# Mutating a minibinder against DivIVA

Our target was the cell division protein DivIVA, from Bacillales.

Target sequence: MENKIFTLSEANELLPQLKADLTRLQNLTKQFEKQYMDYQKEKTDFEQAFVAEQGSMDPFFEQESQLEFMKMEADLLIENFARKGVQLKMINPGLIDFPAVLDGEDILICWKEGEERVSHYHGWNDGFAGRKEFPQ

Starting binder: MSEEEREIRRAIRADIRAVIRAQRSLLDRLLTEPAEDVEEPAEEALEALEAAIRRIRRAGEGRGLDPTIRRLEEMHRALVEAFREKIRQ

Modelled complex:
């Protein structure tokens, strides 16, 4: 569903699933950053110790594989947003835009992490800073 | 560690790398190709990947590869779900 146009109601109906996917993505990226930093330190320490092993050793295969799997999983999670027709603008804090039309003009319905429900919108060129609230 | 054991571990790791590359390739096809073009080849790839992962689990038993093998299996499940969502569209 590449060119879906949302109503405010549809965005709010989808929001619980989007929040769940966002939380998984945030946890994954945090774990990735931590494991990547640990991996880099261990690799640097190993290289500075200068270990004369046979060329058949692959001492970081497990860590490198785990990092690659985390990236693949993140790619899948990011694709889920696009498949639902939404635009993931920022992962942390979460910022999600929904293509919509208001009074005949293209707009983006906008949700920011921390907001209980979807309640704002902005024009395509206005960004988050120019967003307005829908009537209660 | 014996040279034979070292070569077995190298072979298992090569097989794991091949599975990782195949999983990435399948993901790329699911993301970029029409459902009618990818359905049969993806189904065949998923069956082959499942079999390869089972072989890797058996060969890697007791060799400290459990975290990596679990991730292969988790990615496989994620790819199956992505395939099903792709075909449902």
């Amino acid at each position: 569903m590449e060119n879906k146009i949302f109503t405010l109601s549809e965005a709010n109906e989808l929001l619980p699933q989007l929040k769940a996917d966002l939380t998984r993505l945030q946890n994954l990226t945090k774990q990735f950053e931590k494991q990547y930093m640990d991996y880099q330190k261990e690799k640097t320490d190993f290289e500075q110790a200068f270990v004369a092993e046979q060329g058949s050793m692959d001492p970081f295969f497990e860590q490198e594989s785990q990092l690659e799997f985390m990236k693949m999983e993140a790619d899948l999670l990011i694709e889920n947003f696009a498949r639902k027709g939404v635009q993931l603008k920022m992962i942390n804090p979460g910022l999600i835009d929904f293509p919509a039309v208001l009074d005949g003009e293209d707009i983006l319905i906008c949700w920011k992490e921390g907001e209980e429900r979807v309640s704002h919108y902005h024009g395509w060129n206005d960004g988050f800073a120019g967003r307005k609230e829908f009537p209660q | 560690m014996s040279e034979e054991e070292r070569e077995i571990r190298r072979a298992i790791r090569a097989d794991i790398r091949a599975v990782i590359r195949a999983q990435r390739s399948l993901l790329d096809r699911l993301l970029t190709e029409p459902a009618e073009d990818v359905e049969e080849p993806a189904e065949e790839a998923l069956e082959a990947l499942e079999a390869a992962i089972r072989r890797i689990r058996r060969a890697g038993e007791g060799r400290g590869l459990d975290p990596t093998i679990r991730r292969l299996e988790e990615m496989h499940r994620a790819l199956v779900e992505a395939f099903r969502e792709k075909i449902r569209q």

Every structure here was predicted, and every verdict on binding came from scoring those models rather than from an experiment.

## R17V+L27F

Let's begin with the starting design as the reference, meaning the best design so far. The first variant changed R17 and L27 in the binder's first helix. Neither had contacts we could trust, since the binder could not be placed reliably on the target.

The variant scored below the reference and was dropped. Its placement was also uncertain, so the structure offered no explanation.

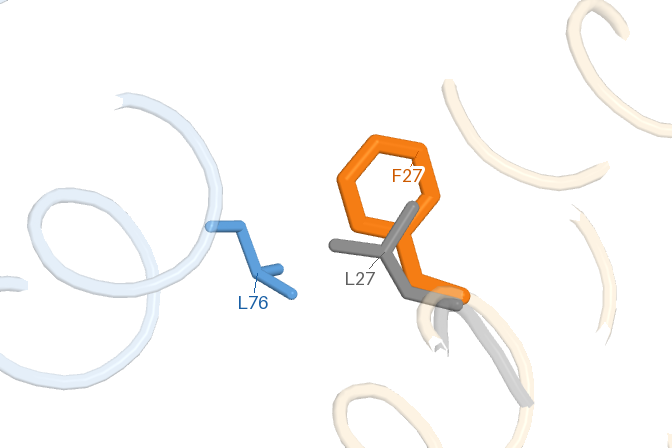
L27F near target L76, with the old binder overlaid on the new pose; in close-ups, the old side chain is gray, the new one orange and target residues blue. Here and below, any dashes link polar atoms that lie close in one sampled model; the text counts only contacts that most of the models share.

## R10H+A82D

Next came mutations at R10 in helix 1 and A82 in helix 3, again with no dependable contacts to go on.

The pair was predicted to be neutral. The model still did not settle on a binding mode, and the starting design remained the reference.

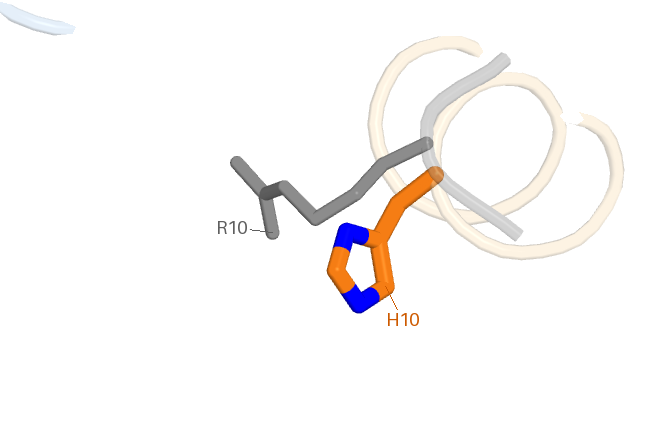
R10H, with the old binder overlaid on the new pose and no target residue near enough to draw.

## M75Y

Then M75, a helix 3 residue with no established partner, became tyrosine.

The modelled interface improved greatly. The binder now had a defined position, with Y75 against target F69, M72 and L76. A broad, rigid ring plausibly helped this sequence settle onto that hydrophobic patch. M75Y was carried forward.

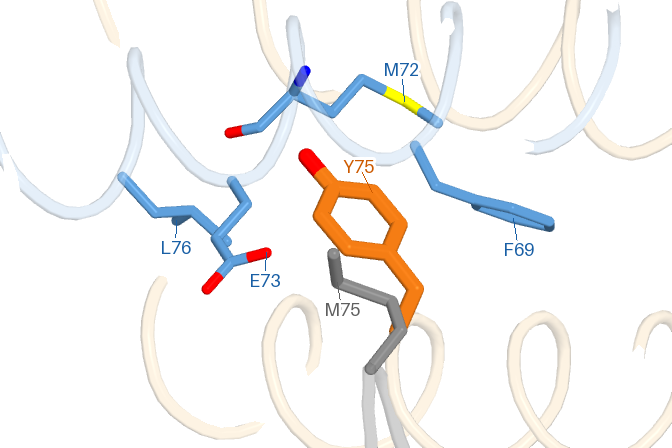
M75Y beside target F69, M72, E73 and L76.

## R24D+G64N

In the reference, binder R24 in helix 1 lay against target M72 and formed a salt bridge with D75, while the binder's loop residue G64 grazed target E62. They became aspartate and asparagine.

The result was a large predicted loss. D24 still met M72 but put a negative charge near target E68, N64 had no lasting partner, and binder Y75 lost L76. Reversing a charge over an acidic surface was a likely cause, although G64N may have contributed.

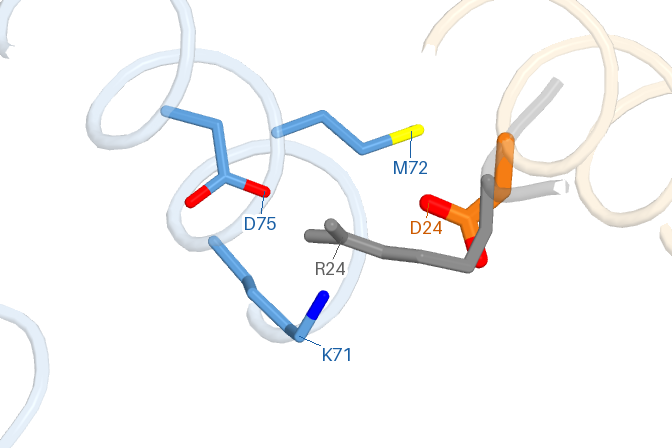
R24D with target K71, M72 and D75.

## R17Q+Q89R

Binder R17 formed salt bridges with target D58 and E64 and leaned on F61. Q89, at the binder's tail, touched target M1 and hydrogen-bonded to its backbone. This variant exchanged the two residue types.

It scored far below the reference. Q17 kept only F61, and R89 made no steady contact. Binder R13 also lost target D58, and binder L65 lost F61. That end of the interface may have loosened, but we cannot pin this on either mutation alone.

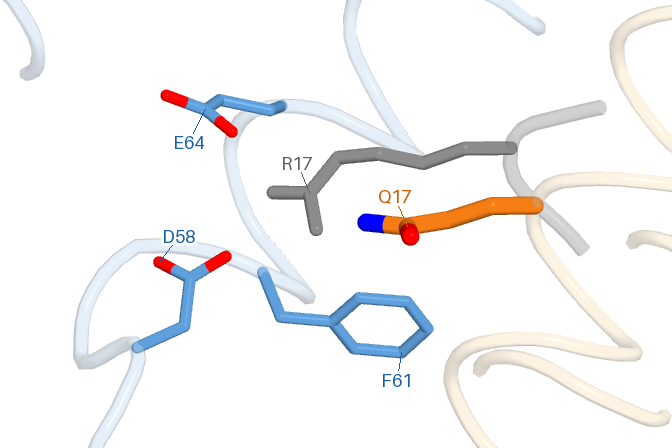
R17Q with target D58, F61 and E64.

## D37E+L72A

Here D37, in helix 2 and without a regular target contact, became glutamate. L72, which rested on target F69 from helix 3, became alanine.

This variant came out ahead in the prediction and became the reference. E37 remained unengaged, and A72 still reached F69. Elsewhere, binder Q23 picked up target M72, and binder D28 no longer sat close to the similarly charged target D75. Perhaps the smaller side chain let the helices seat better around F69, though neither mutation was tested separately.

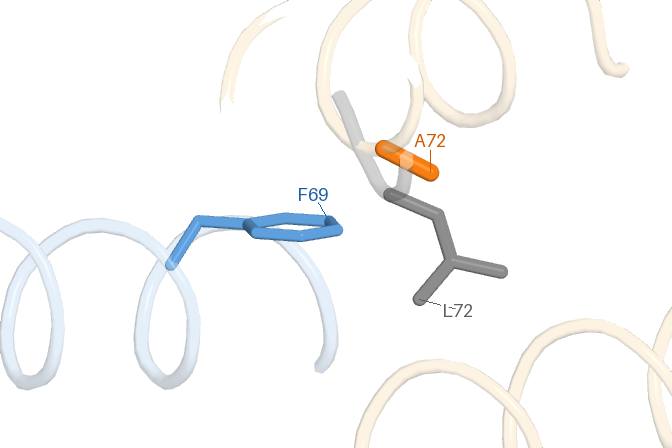
L72A facing target F69.

## T68Y+Q89N

Binder T68, in helix 3, contacted target F61, and the terminal Q89 now lay against target R83. They became tyrosine and asparagine.

The modelled interface deteriorated sharply. Y68 spread across target F61, E62 and S65, while N89 only brushed E2. Binder R24 gained target K71, but binder L27 lost M72, L65 lost F61, and R71 lost its hydrogen bond to Q66. One reading is that the bulky ring made its contacts at its neighbours' expense, with the share of Q89N unresolved.

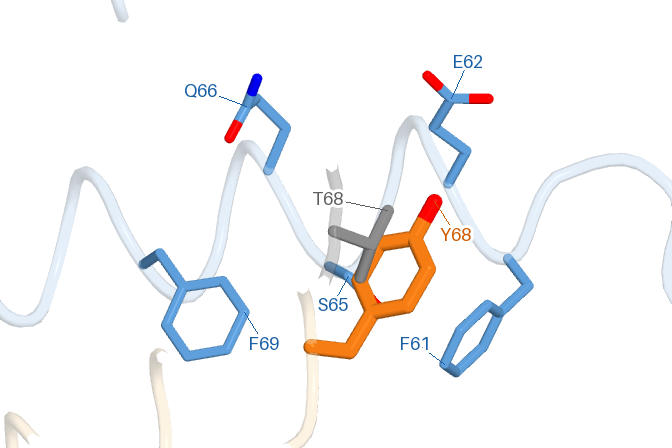
T68Y among target F61, E62, S65, Q66 and F69.

## R24G

Now consider binder R24 by itself, with its contact on target M72 and its salt bridge to D75. Glycine removed the side chain.

The mutation was predicted to be deleterious. G24 scarcely reached M72, and the salt bridge was gone. Binder Q23 also lost M72, and Y75 lost a hydrogen bond to that residue's backbone. Arginine probably suited this spot because its long stem could lie along the methionine while its charged tip met the aspartate.

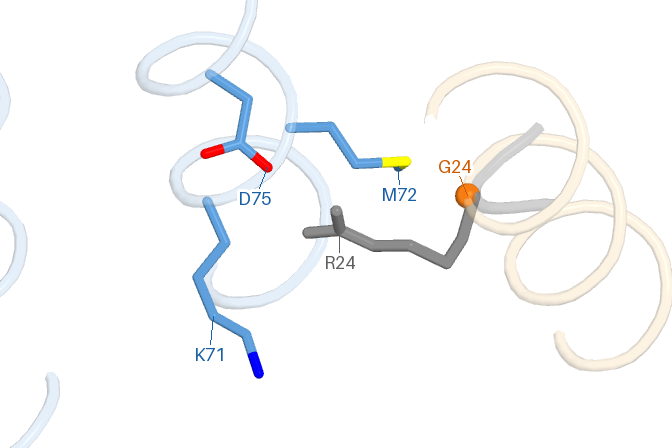
R24G with target K71, M72 and D75.

## R17G+L31I

Glycine next replaced binder R17, the partner of target D58, E64 and F61. Further along helix 1, L31, which touched target E79, became isoleucine.

The prediction was essentially unchanged, so the reference stayed. I31 kept E79, G17 had no persistent contact, and binder R13 lost its salt bridge to D58. Unless L31I compensated, those charge pairs mattered less than they appeared to, as often happens with salt bridges exposed to water.

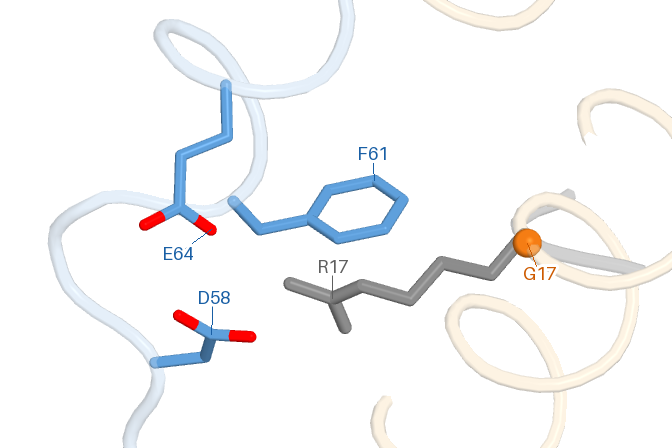
R17G with target D58, F61 and E64.

## R17N

The same arginine, still bridging to target D58 and E64 and resting on F61, was then changed to asparagine alone.

This variant scored level with the reference and was not adopted. N17 retained F61 without the salt bridges, suggesting that they were dispensable in this background. The earlier loss with R17Q+Q89R therefore could not simply be blamed on the missing charge; the second mutation or the different reference may have mattered.

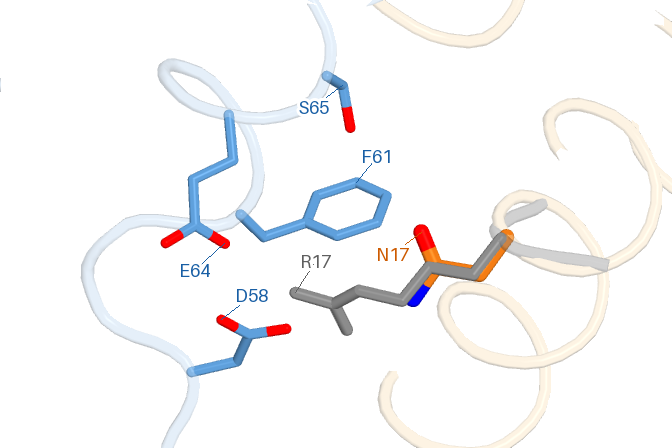
R17N with target D58, F61, E64 and S65.

## P67R+Y75M

In helix 3, P67 made only glancing contact with target E62, while Y75 covered target F69, M72 and L76 and hydrogen-bonded to the M72 backbone. The proline became arginine, and the tyrosine returned to methionine.

Together they gave a predicted gain, and both were carried forward. R67 skimmed target E62 and Q66, and M75 contacted F69, M72, E73 and L76, although binder D28 was again near target D75.

Notice that tyrosine, so helpful at first, was no longer needed. Removing a proline may have steadied helix 3, and arginine may have suited the acidic surroundings, but the pair did not reveal which mutation earned the gain.

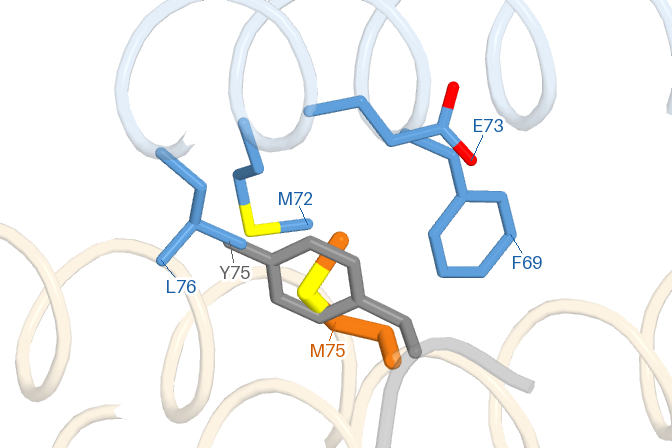
Y75M against target F69, M72, E73 and L76.

## R13H+R24L

Binder R13 hydrogen-bonded to the backbone of target S56, lay against D58 and F61, and formed a salt bridge with D58. Binder R24 engaged target M72 and D75. These helix 1 arginines became histidine and leucine.

The variant came out behind in the prediction. The binder took a different pose, with H13 hydrogen-bonded to target E62 and L24 among S65, E68, F69 and M72. The arginines may have helped hold the helix in register, a job the new contacts apparently did not replace.

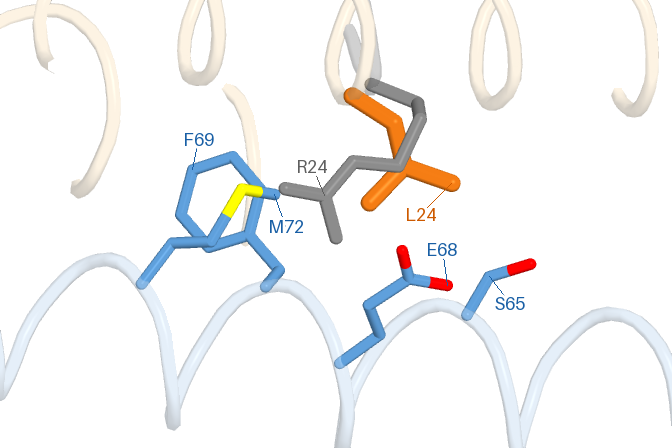
R24L with target S65, E68, F69 and M72, the old binder overlaid on the new pose.

## R71V

From helix 3, R71 touched target Q66 and F69, hydrogen-bonded to Q66 and formed a salt bridge with E73. It became valine.

The change was predicted to be neutral and was not kept. V71 held only F69, suggesting that the polar interactions offered little net benefit and that nonpolar contact with the ring was enough.

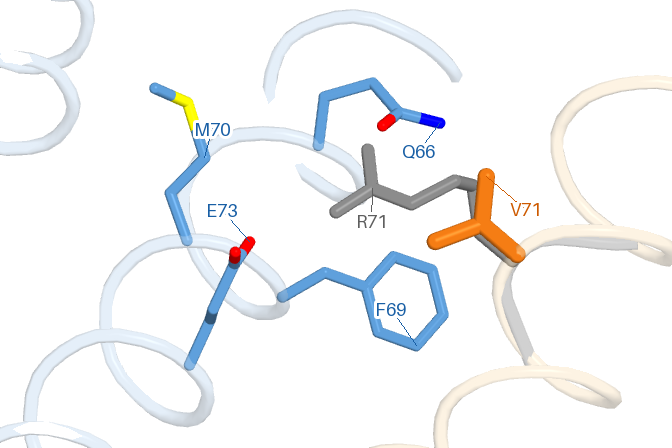
R71V with target Q66, F69, M70 and E73.

## I16A+R24H

Back in helix 1, I16 sat against target F61, and R24 paired with target D75 alongside M72. They became alanine and histidine.

This variant scored far below the reference. The binder shifted, leaving A16 in faint contact with target F69 and H24 against E73 and L76, with a hydrogen bond to E73. Binder M1, R6 and R9 found new partners, but R10 lost target S56 and R13 lost D58. Shrinking a hydrophobic contact while removing a charge pair probably left too little to hold the original alignment.

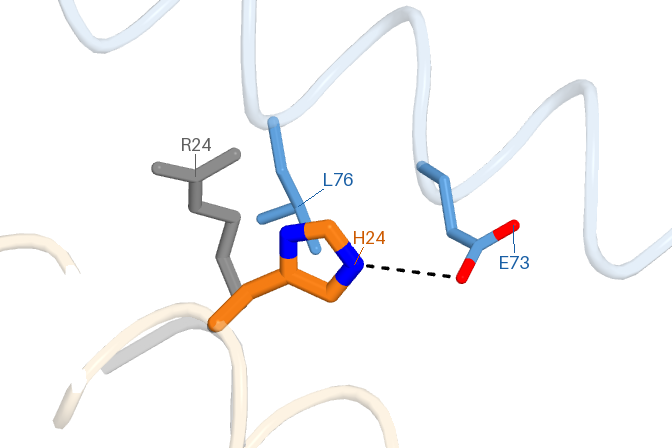
R24H with target E73 and L76, the old binder overlaid on the new pose.

## M75H+E85W

Binder M75 spanned target F69, M72, E73 and L76, and E85, later in helix 3, touched target R83. Histidine and tryptophan took their places.

The modelled interface neither improved nor deteriorated appreciably, and the reference stood. H75 kept F69 and M72, while W85 still met R83. Covering F69 and M72 may have been the main job of position 75, since tyrosine, methionine and histidine all managed it.

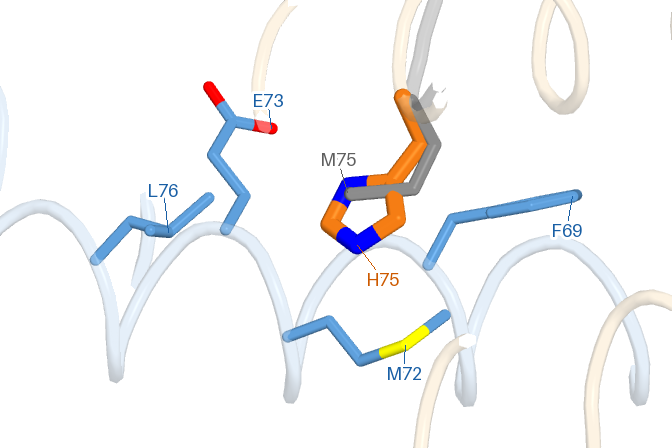
M75H with target F69, M72, E73 and L76.

## Q89F

The binder's terminal Q89, by now only brushing target E2, became phenylalanine.

There was no clear predicted gain or loss, and the mutation was left behind. F89 found no stable partner, and binder R10 lost target S56. A hydrophobic ring presumably had little to offer from a chain end where it did not settle against the target.

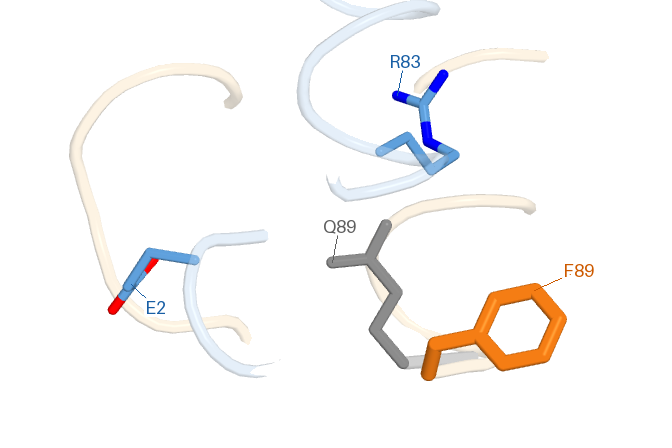
Q89F with target E2 and R83.

## Q23M

Binder Q23, in helix 1, rested against target M72 and was changed to methionine.

The variant scored about the same as the reference and was not retained. M23 made the same contact, so a more hydrophobic side chain seemed to add little here.

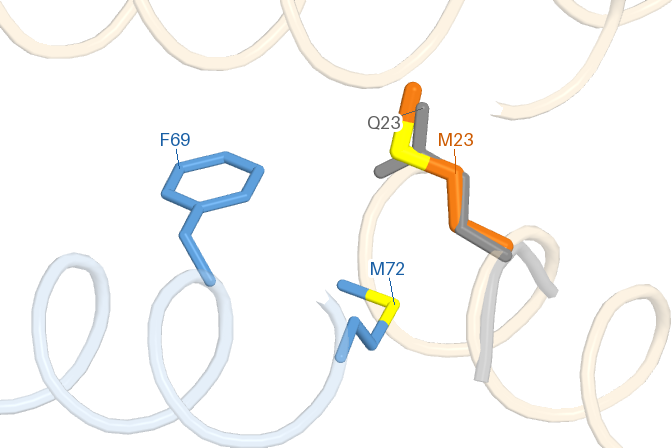
Q23M with target F69 and M72.

## The final design and what the target favors

The best design was the reference established by P67R+Y75M.

Final binder: MSEEEREIRRAIRADIRAVIRAQRSLLDRLLTEPAEEVEEPAEEALEALEAAIRRIRRAGEGRGLDRTIRRAEEMHRALVEAFREKIRQ

With position 75 back at methionine, it differed from the start by D37E+P67R+L72A. It scored far above the starting design, and its interface was predicted with confidence.

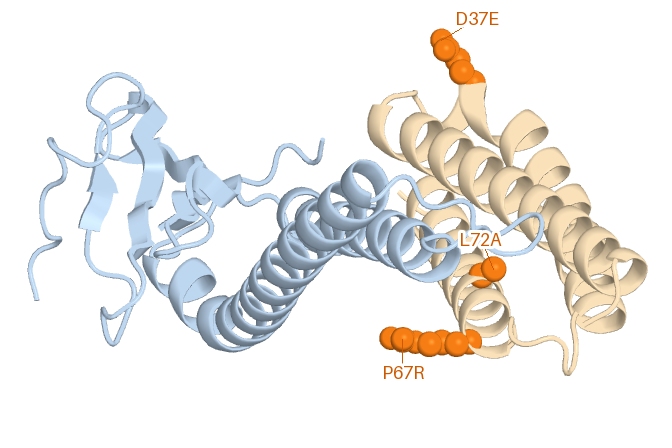
The final complex, with the target pale blue, the binder pale orange and side chains that differ from the start as orange spheres.

So what should you take away? The predictions favored a binder that covered the target's hydrophobic stripe of F61, F69, M72 and L76. Binder I16, L65 and T68 gathered around F61, while the nonpolar I20, L27, A72 and M75 covered the rest. Position 75 accepted several sizeable side chains that reached F69 and M72, depending on background. Alanine at 72 and arginine in place of proline at 67 both accompanied gains, though neither was isolated.

Among the binder's charges, arginine at 24 had the strongest support: it met both target M72 and D75, and every variant replacing it came out behind. R13 may also have helped, near target D58. By contrast, the salt bridges of R17 and R71 could each be given up in the later references.

The predictions argued against an acid at binder position 24, a bulky ring at 68 and a smaller side chain at 16, although each warning came from paired mutations. Overall, they favored side chains that preserved the binder's fit along the stripe, with a long, positive residue reaching target D75.